Interviewer: The target is a putative pre-16S rRNA nuclease from Flavobacteriales: MPEIIGIDFGLKRTGIAISDTNQIIASPLTTIDSSNLIEYLSALIQKHGITEIVLGFPSKLNGGESHITQNVLLLKEALEKNFLTAKVFLQDERFTSKIAAQTISKIGTNKQKKDKGLVDQISATVILQDFLNGKKS

The starting minibinder is: ESLVEILKKLLISNGIDPEEAEKMIKTFQKYSSDILGPKAFYIALKIVATRILKKREGMSEEEVEKLLQ

A model of the two together, with the target as the first chain:
Amino acid sequence: MPEIIGIDFGLKRTGIAISDTNQIIASPLTTIDSSNLIEYLSALIQKHGITEIVLGFPSKLNGGESHITQNVLLLKEALEKNFLTAKVFLQDERFTSKIAAQTISKIGTNKQKKDKGLVDQISATVILQDFLNGKKS
Amino acid sequence: ESLVEILKKLLISNGIDPEEAEKMIKTFQKYSSDILGPKAFYIALKIVATRILKKREGMSEEEVEKLLQ
């Protein structure tokens, strides 16, 4: 099976995770400038034959959609238009940055605790791992 | 017992043959350590193992913390 990509999208930086070819475990891959996301994904999709992309989505904000929720929905549409061979899934990410930051705080170095790119990559890993665990086995 | 060994055993107990489990661990190590360094690999490994143990083995948060200490 091809790997699956996990994405923690932000306005400035985007965290990327990738699965194994058995689609069981997620690995952090990189953090990129969000303006480069489509170009980066194009190369990654072609290299790995990706057919599934998982995009983090904050699903429960009372009072309507937030700025980031709207931008995530627009990103999903853009990804589907640019990558016709890939299906984009939304995964609940409400607490993933908190989980990533807490784990880094617990076992990371002082430099890693301040590394926003590391937080983004670990958040993408959580997003992807939760998606993988939710797939039918 | 290291987190790597725990994850490998977890993959095997969930039906992954030992040779394939070793390949999966090597790929995970390569992605995590080449980009993020050894400590980031450990952070990612702990998160992945925790979420698999809770979802696939039905362990409580407390049981997982005890196992991964």

Designer: All structures and binding effects here are predicted by computation, not measured.

Interviewer: The first variant swaps I35->A, I47->L and K55->A in the binder. The old residues touch the target at L29, at T103, I122 and V126, and at N133, respectively. How would you describe the impact on binding?

Designer: Strongly positive, the predictions say. On helix 2, A35 touches target P28 as well as L29, while L47 and A55 on helix 3 keep the same partners. A smaller residue at 35 may let the helix settle closer, though no single swap can take the credit. This becomes the template, the design that further swaps build on.

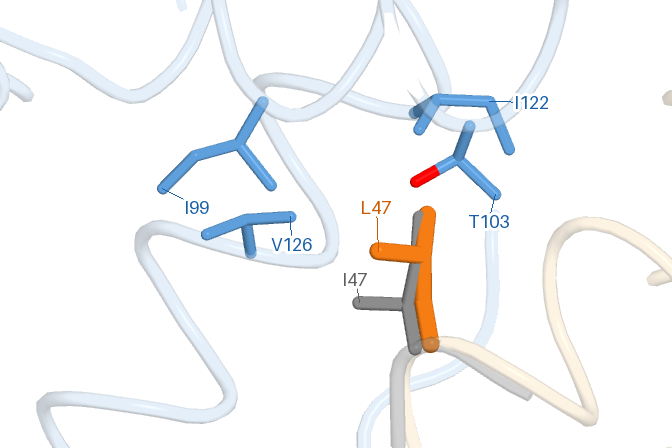
I47->L beside target T103, I122 and V126, with the old side chain gray, the new one orange and target residues blue. In every panel, a dashed line is a polar contact in that particular model; the text counts only contacts that most of the models share.

Interviewer: Binder F28 lies against target I25, A26 and S27, and A55 against target N133. Is the variant with F28->I and A55->H worth pursuing?

Designer: No, it is predicted to bind far worse. H55 adds a hydrogen bond to the N133 backbone, but I28 loses A26, and binder A35 loses target P28. Isoleucine may cover this stretch less well than a broad aromatic ring.

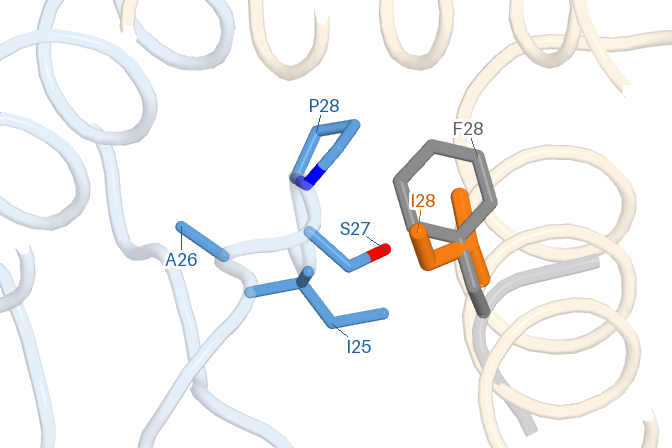
F28->I beside target I25, A26, S27 and P28.

Interviewer: Binder L36 touches target P28, L118 and Q121. Is L36->R favourable or unfavourable?

Designer: Neither; it looks neutral in the prediction, so the template stays. Arginine keeps L118, reaches target G117 and forms a salt bridge with target D115, but gives up P28 and Q121. The charge pair may simply offset the lost packing.

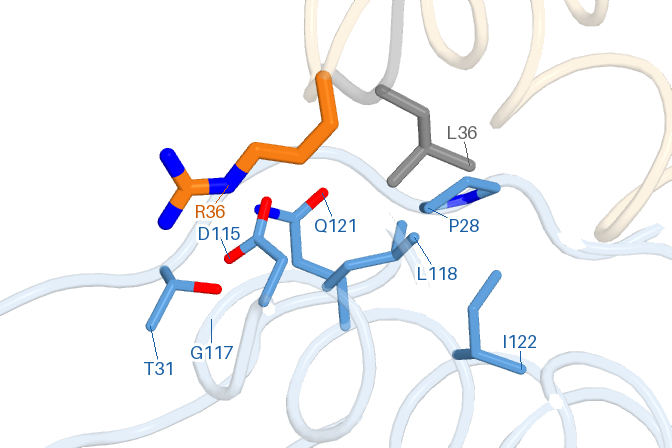
L36->R among target P28, D115, G117, L118 and Q121.

Interviewer: Binder S32 touches target P28, K46 grazes target I107, and L47 meets target T103, I122 and V126. Do S32->N, K46->M and L47->M make the binder stickier?

Designer: No, it is expected to be much less sticky. No reliable bound arrangement emerges, so contacts cannot explain the drop or identify the swap responsible.

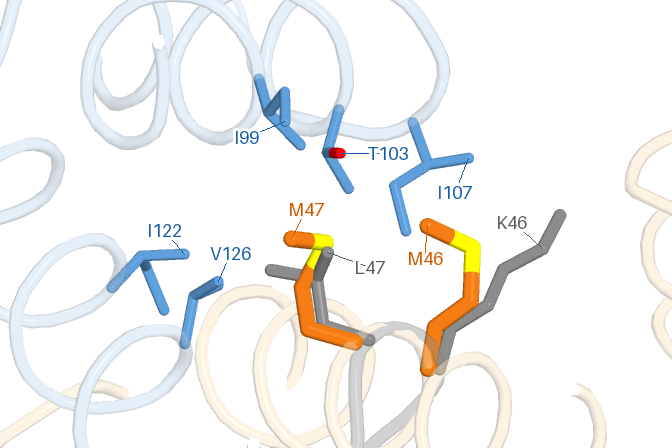
L47->M and K46->M near target T103, I107, I122 and V126.

Interviewer: On binder helix 3, I43 rests against target T103, I104, I107 and I122, while V48 only brushes target I25, A26, T125 and Q129. Does I43->L with V48->Y outperform the template?

Designer: No, it is predicted to underperform badly, and its placement on the target is uncertain. Tyrosine may be too bulky for the space valine occupies, but I can't separate that from the swap at 43.

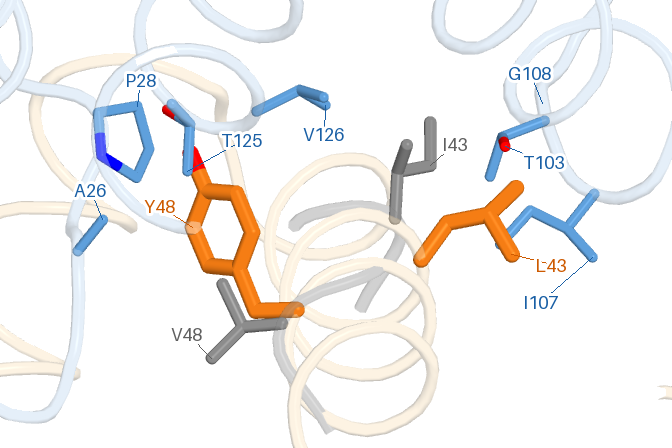
I43->L and V48->Y laid onto the earlier design's pose, near target A26, T103, I107 and T125.

Interviewer: Binder Y31 touches target I18, S27 and L29, and K39 skims target Q112. What impact do Y31->R and K39->E have on binding?

Designer: Positive, by prediction, and both enter the template. R31 keeps I18 and S27, and adds a salt bridge to target E3 and a hydrogen bond to the target's S19 backbone. Arginine plausibly suits this spot because its long stem packs while its charged tip reaches polar partners. E39 still only skims Q112, and binder A35 gains a backbone hydrogen bond with target Q121. Neither swap is isolated.

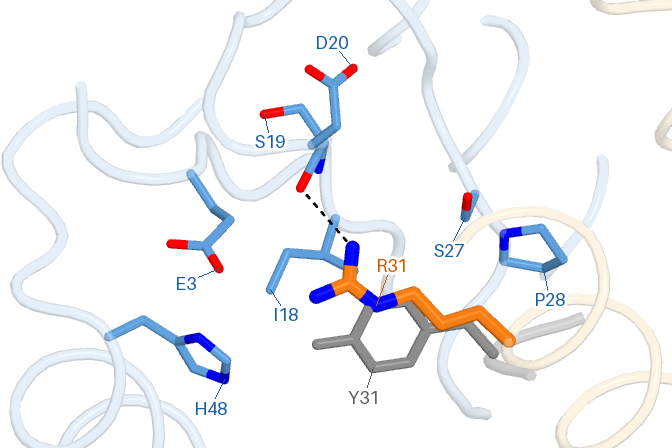
Y31->R beside target E3, I18, S19 and S27.

Interviewer: Binder A40 sits against target L118. Is A40->M worth pursuing?

Designer: Not for binding, which is predicted to be about unchanged, so alanine stays. Methionine reaches target I104 and Q112 instead of L118, apparently an even trade.

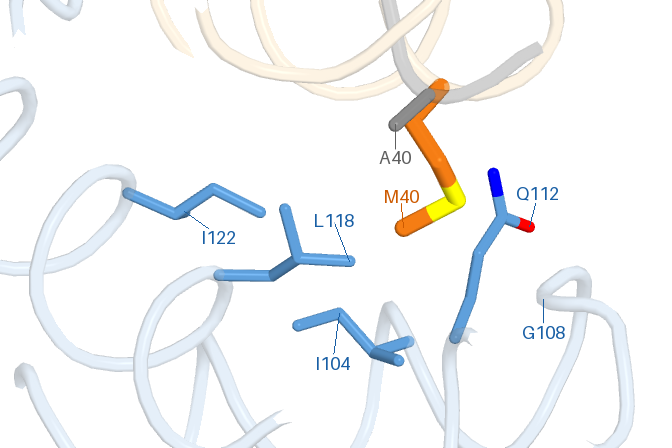
A40->M near target I104, Q112 and L118.

Interviewer: Binder E39 has only glancing contact with target Q112, and R56 leans on target K136. State whether E39->M with R56->S is favourable or unfavourable.

Designer: Unfavourable, as modelled. M39 remains marginal to the interface, and S56 holds no lasting contact with the target. Serine is probably too short to reach K136, though removing the charge at 39 could also matter.

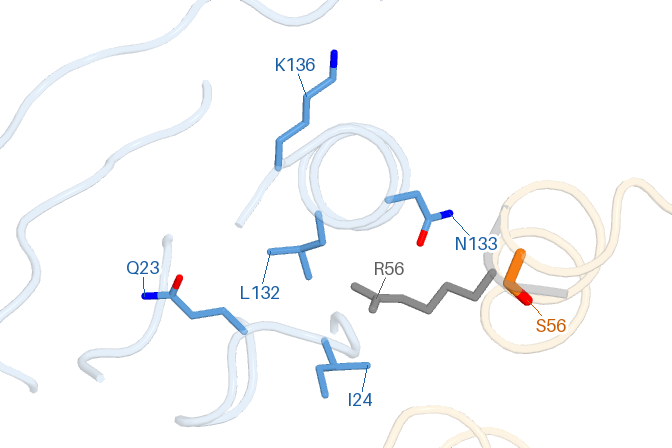
R56->S near target L132, N133 and K136.

Interviewer: I16, in a binder loop, touches target I24. Binder A35 meets target P28 and L29 and has that backbone bond with Q121. Do I16->M and A35->M make it stickier?

Designer: No, less sticky, by prediction. M16 adds target D20. M35 touches P28 and Q121 but loses L29 and the hydrogen bond, while binder M24 loses target N22 and I24. Extra bulk at 35 may shift helix 2.

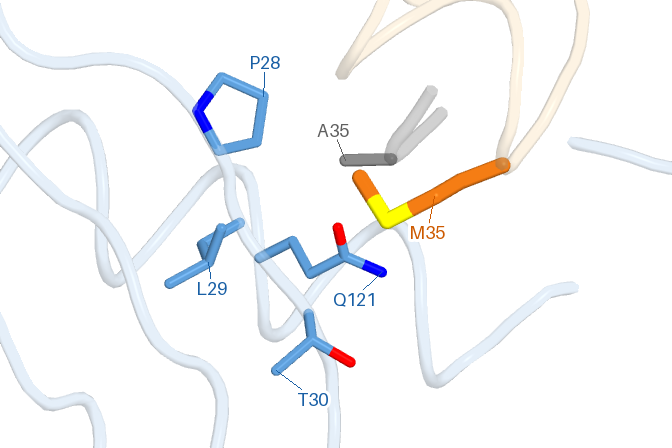
A35->M beside target P28, L29 and Q121.

Interviewer: Binder I16 touches target I24, F28 covers target I25 through S27, and R31 engages target E3, I18, S19 and S27. Does a variant with I16->T, F28->K and R31->L outperform the template?

Designer: No, its computed binding is far poorer. T16 hydrogen-bonds to target N22, and K28 to S27 and the I25 backbone. L31 loses all of arginine's partners and merely grazes target L29. The new bonds probably cannot repay those losses, especially as polar groups must shed water to form them.

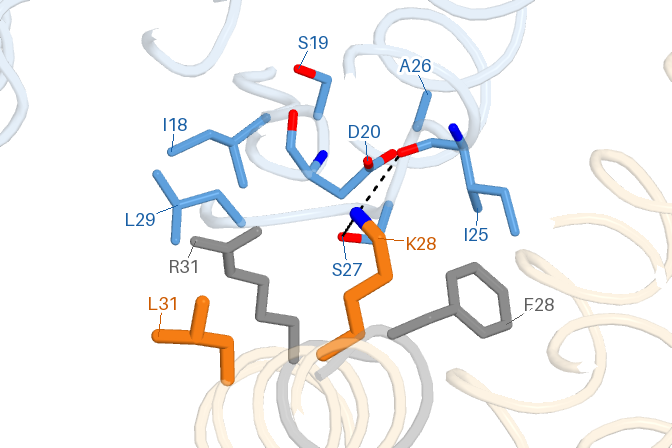
F28->K and R31->L beside target I18, S19, I25, S27 and L29.

Interviewer: Binder E20 hydrogen-bonds to target N22, M24 nestles against target N22, I24 and I25, and E39 brushes target Q112. How would you describe the impact of E20->Y, M24->T and E39->I?

Designer: Strongly negative, in the prediction. Y20 touches N22 and hydrogen-bonds to target T21, and I39 reaches target T109. T24 touches target D20 and I25 but loses N22 and I24, and binder R31 loses its salt bridge. Threonine may be too short to cover this target loop, though the blame could be shared.

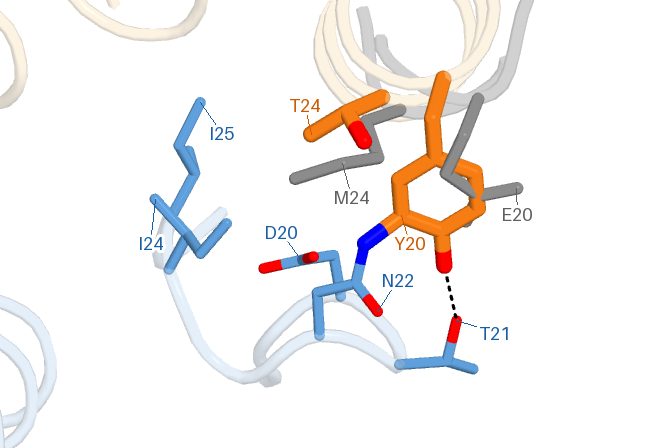
M24->T and E20->Y beside target D20, T21, N22, I24 and I25.

Interviewer: Binder R31 engages target E3, I18, S19 and S27, L47 touches target T103 and V126, and R56 meets target K136. Is combining R31->A, L47->Y and R56->T worth pursuing?

Designer: No, it is expected to bind far worse, and there is no dependable complex to inspect. Alanine cannot reproduce arginine's polar bonds, and tyrosine might crowd the target helices, but those are inferences from chemistry alone.

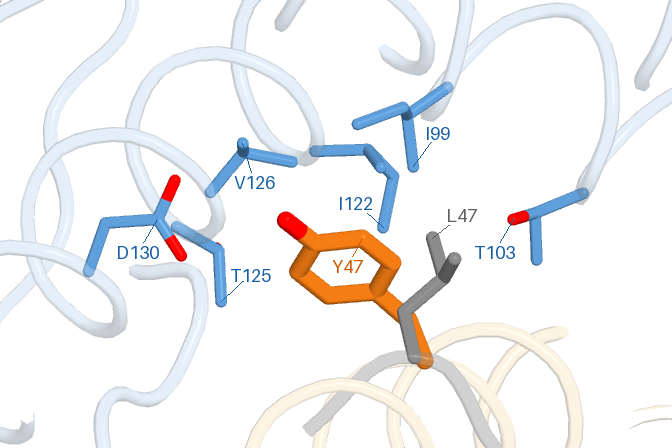
L47->Y near target I99, T103, I122 and V126.

Interviewer: Binder A35 sits against target P28 and L29, with its backbone bond to target Q121. Is A35->H alone favourable or unfavourable?

Designer: Very unfavourable, as computed. Histidine touches L29 and hydrogen-bonds to its backbone, but loses P28 and Q121. Farther away, binder L7 and L11 lose target I25, and R31 loses its salt bridge to target E3. As a lone swap, this is the clearest sign that 35 needs to be small, probably so that the helix can lie close.

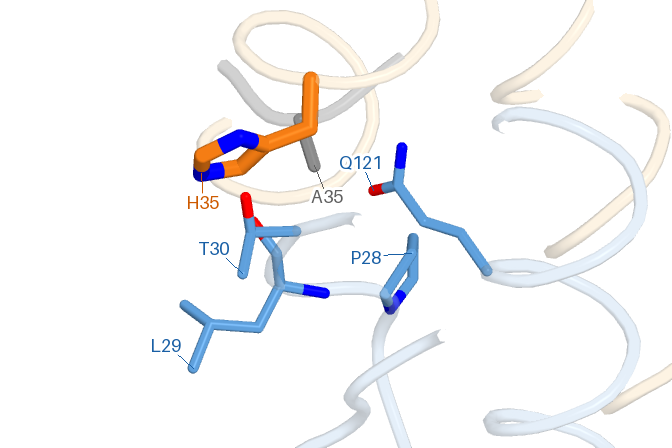
A35->H beside target P28, L29, T30 and Q121.

Interviewer: Binder M24 touches target N22, I24 and I25, S32 touches target P28, and L36 meets target P28, L118 and Q121. Do M24->L, S32->I and L36->F make it stickier?

Designer: No, it is modelled as less sticky. I32 keeps P28. F36 leaves P28 but adds target D115, G117 and a backbone hydrogen bond with target Q112. L24 touches only target D20, while binder L11 loses I24 and binder E20 loses its bond to N22. A looser hold on that loop may outweigh the gains.

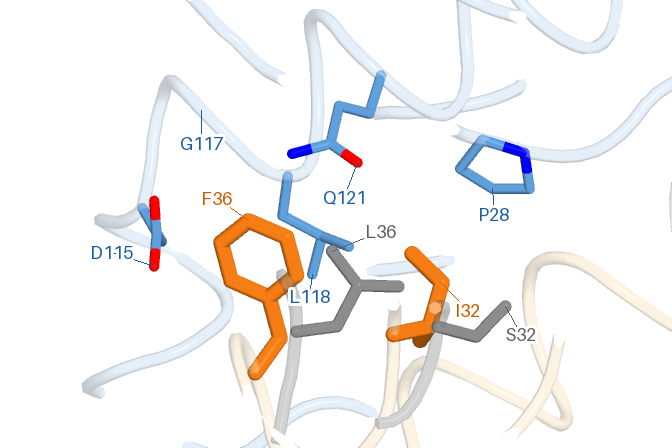
L36->F and S32->I, with the old binder laid onto the new pose, near target P28, D115, L118 and Q121.

Interviewer: Binder S32 rests on target P28. Does S32->V outperform the template?

Designer: Yes, it is predicted to bind better, and it becomes the template. Valine still touches P28, and its compact nonpolar side chain probably matches the proline ring better than a hydroxyl does. Binder I16 gains target N22, and I43 trades target I104 and I122 for K106. The gain comes despite binder R31 losing its salt bridge, so that pairing seems dispensable.

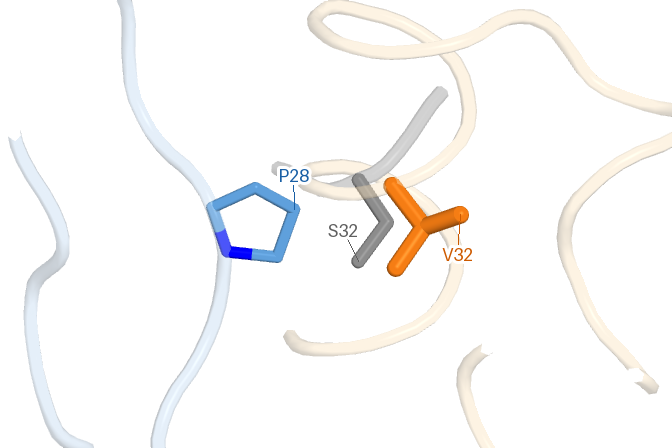
S32->V beside target P28.

Interviewer: Binder A40 now touches target I107, and I43 touches target K106 and I107. What impact do A40->M and I43->P have on binding?

Designer: Negligible, by prediction, so neither is kept. M40 reaches target I104, and P43 retains only I107. Proline often disrupts helices, and the contacts don't explain why it is tolerated here.

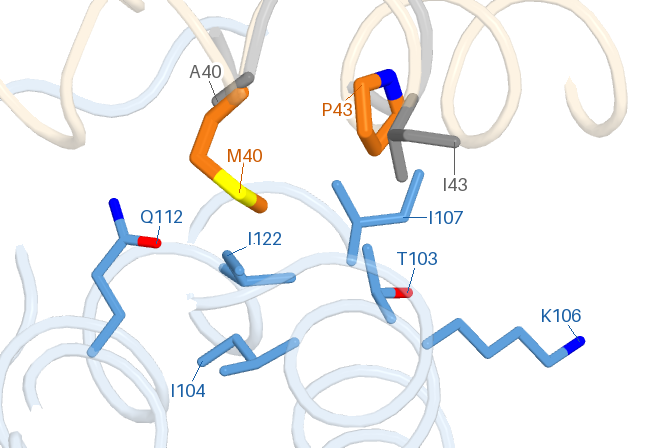
I43->P and A40->M near target I104, K106 and I107.

Interviewer: Which design comes out best overall?

Designer: The one carrying Y31->R, S32->V, I35->A, K39->E, I47->L and K55->A. It has a confidently modelled interface and is predicted to bind far better than the start. Its sequence is: ESLVEILKKLLISNGIDPEEAEKMIKTFQKRVSDALGPEAFYIALKLVATRILKAREGMSEEEVEKLLQ

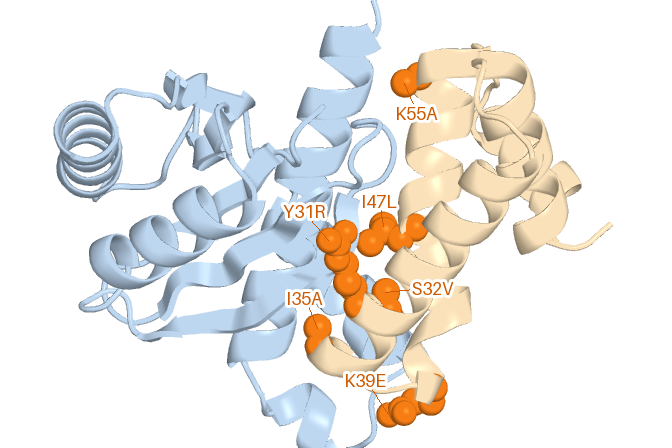
The whole final complex, with the target pale blue, the binder pale orange and side chains that differ from the start as orange spheres.

Interviewer: What does this target want from a binder?

Designer: The predictions favour nonpolar cover for the target loop around I24 and I25, supplied by binder L7, L11, I16, M24 and F28, with E20 hydrogen-bonding to target N22. Along the target strands, they favour arginine at 31 reaching the target's S19 backbone, valine at 32 against target P28, and a small alanine at 35 against target P28 and L29.

On the target helices, the favoured design puts L36 against target L118 and I122, and L47 against target V126. Binder R51 forms a salt bridge with target D130, and R56 reaches target K136. Positions 36, 40 and 43 tolerate some change without predicted gain.

The clearest things to avoid are bulk at 35 and, judging from combined swaps, losing the ring at 28, shortening 24, 31 or 56, or putting tyrosine at 47 or 48. An extra hydrogen bond seldom improves predicted binding when the packing around it is lost.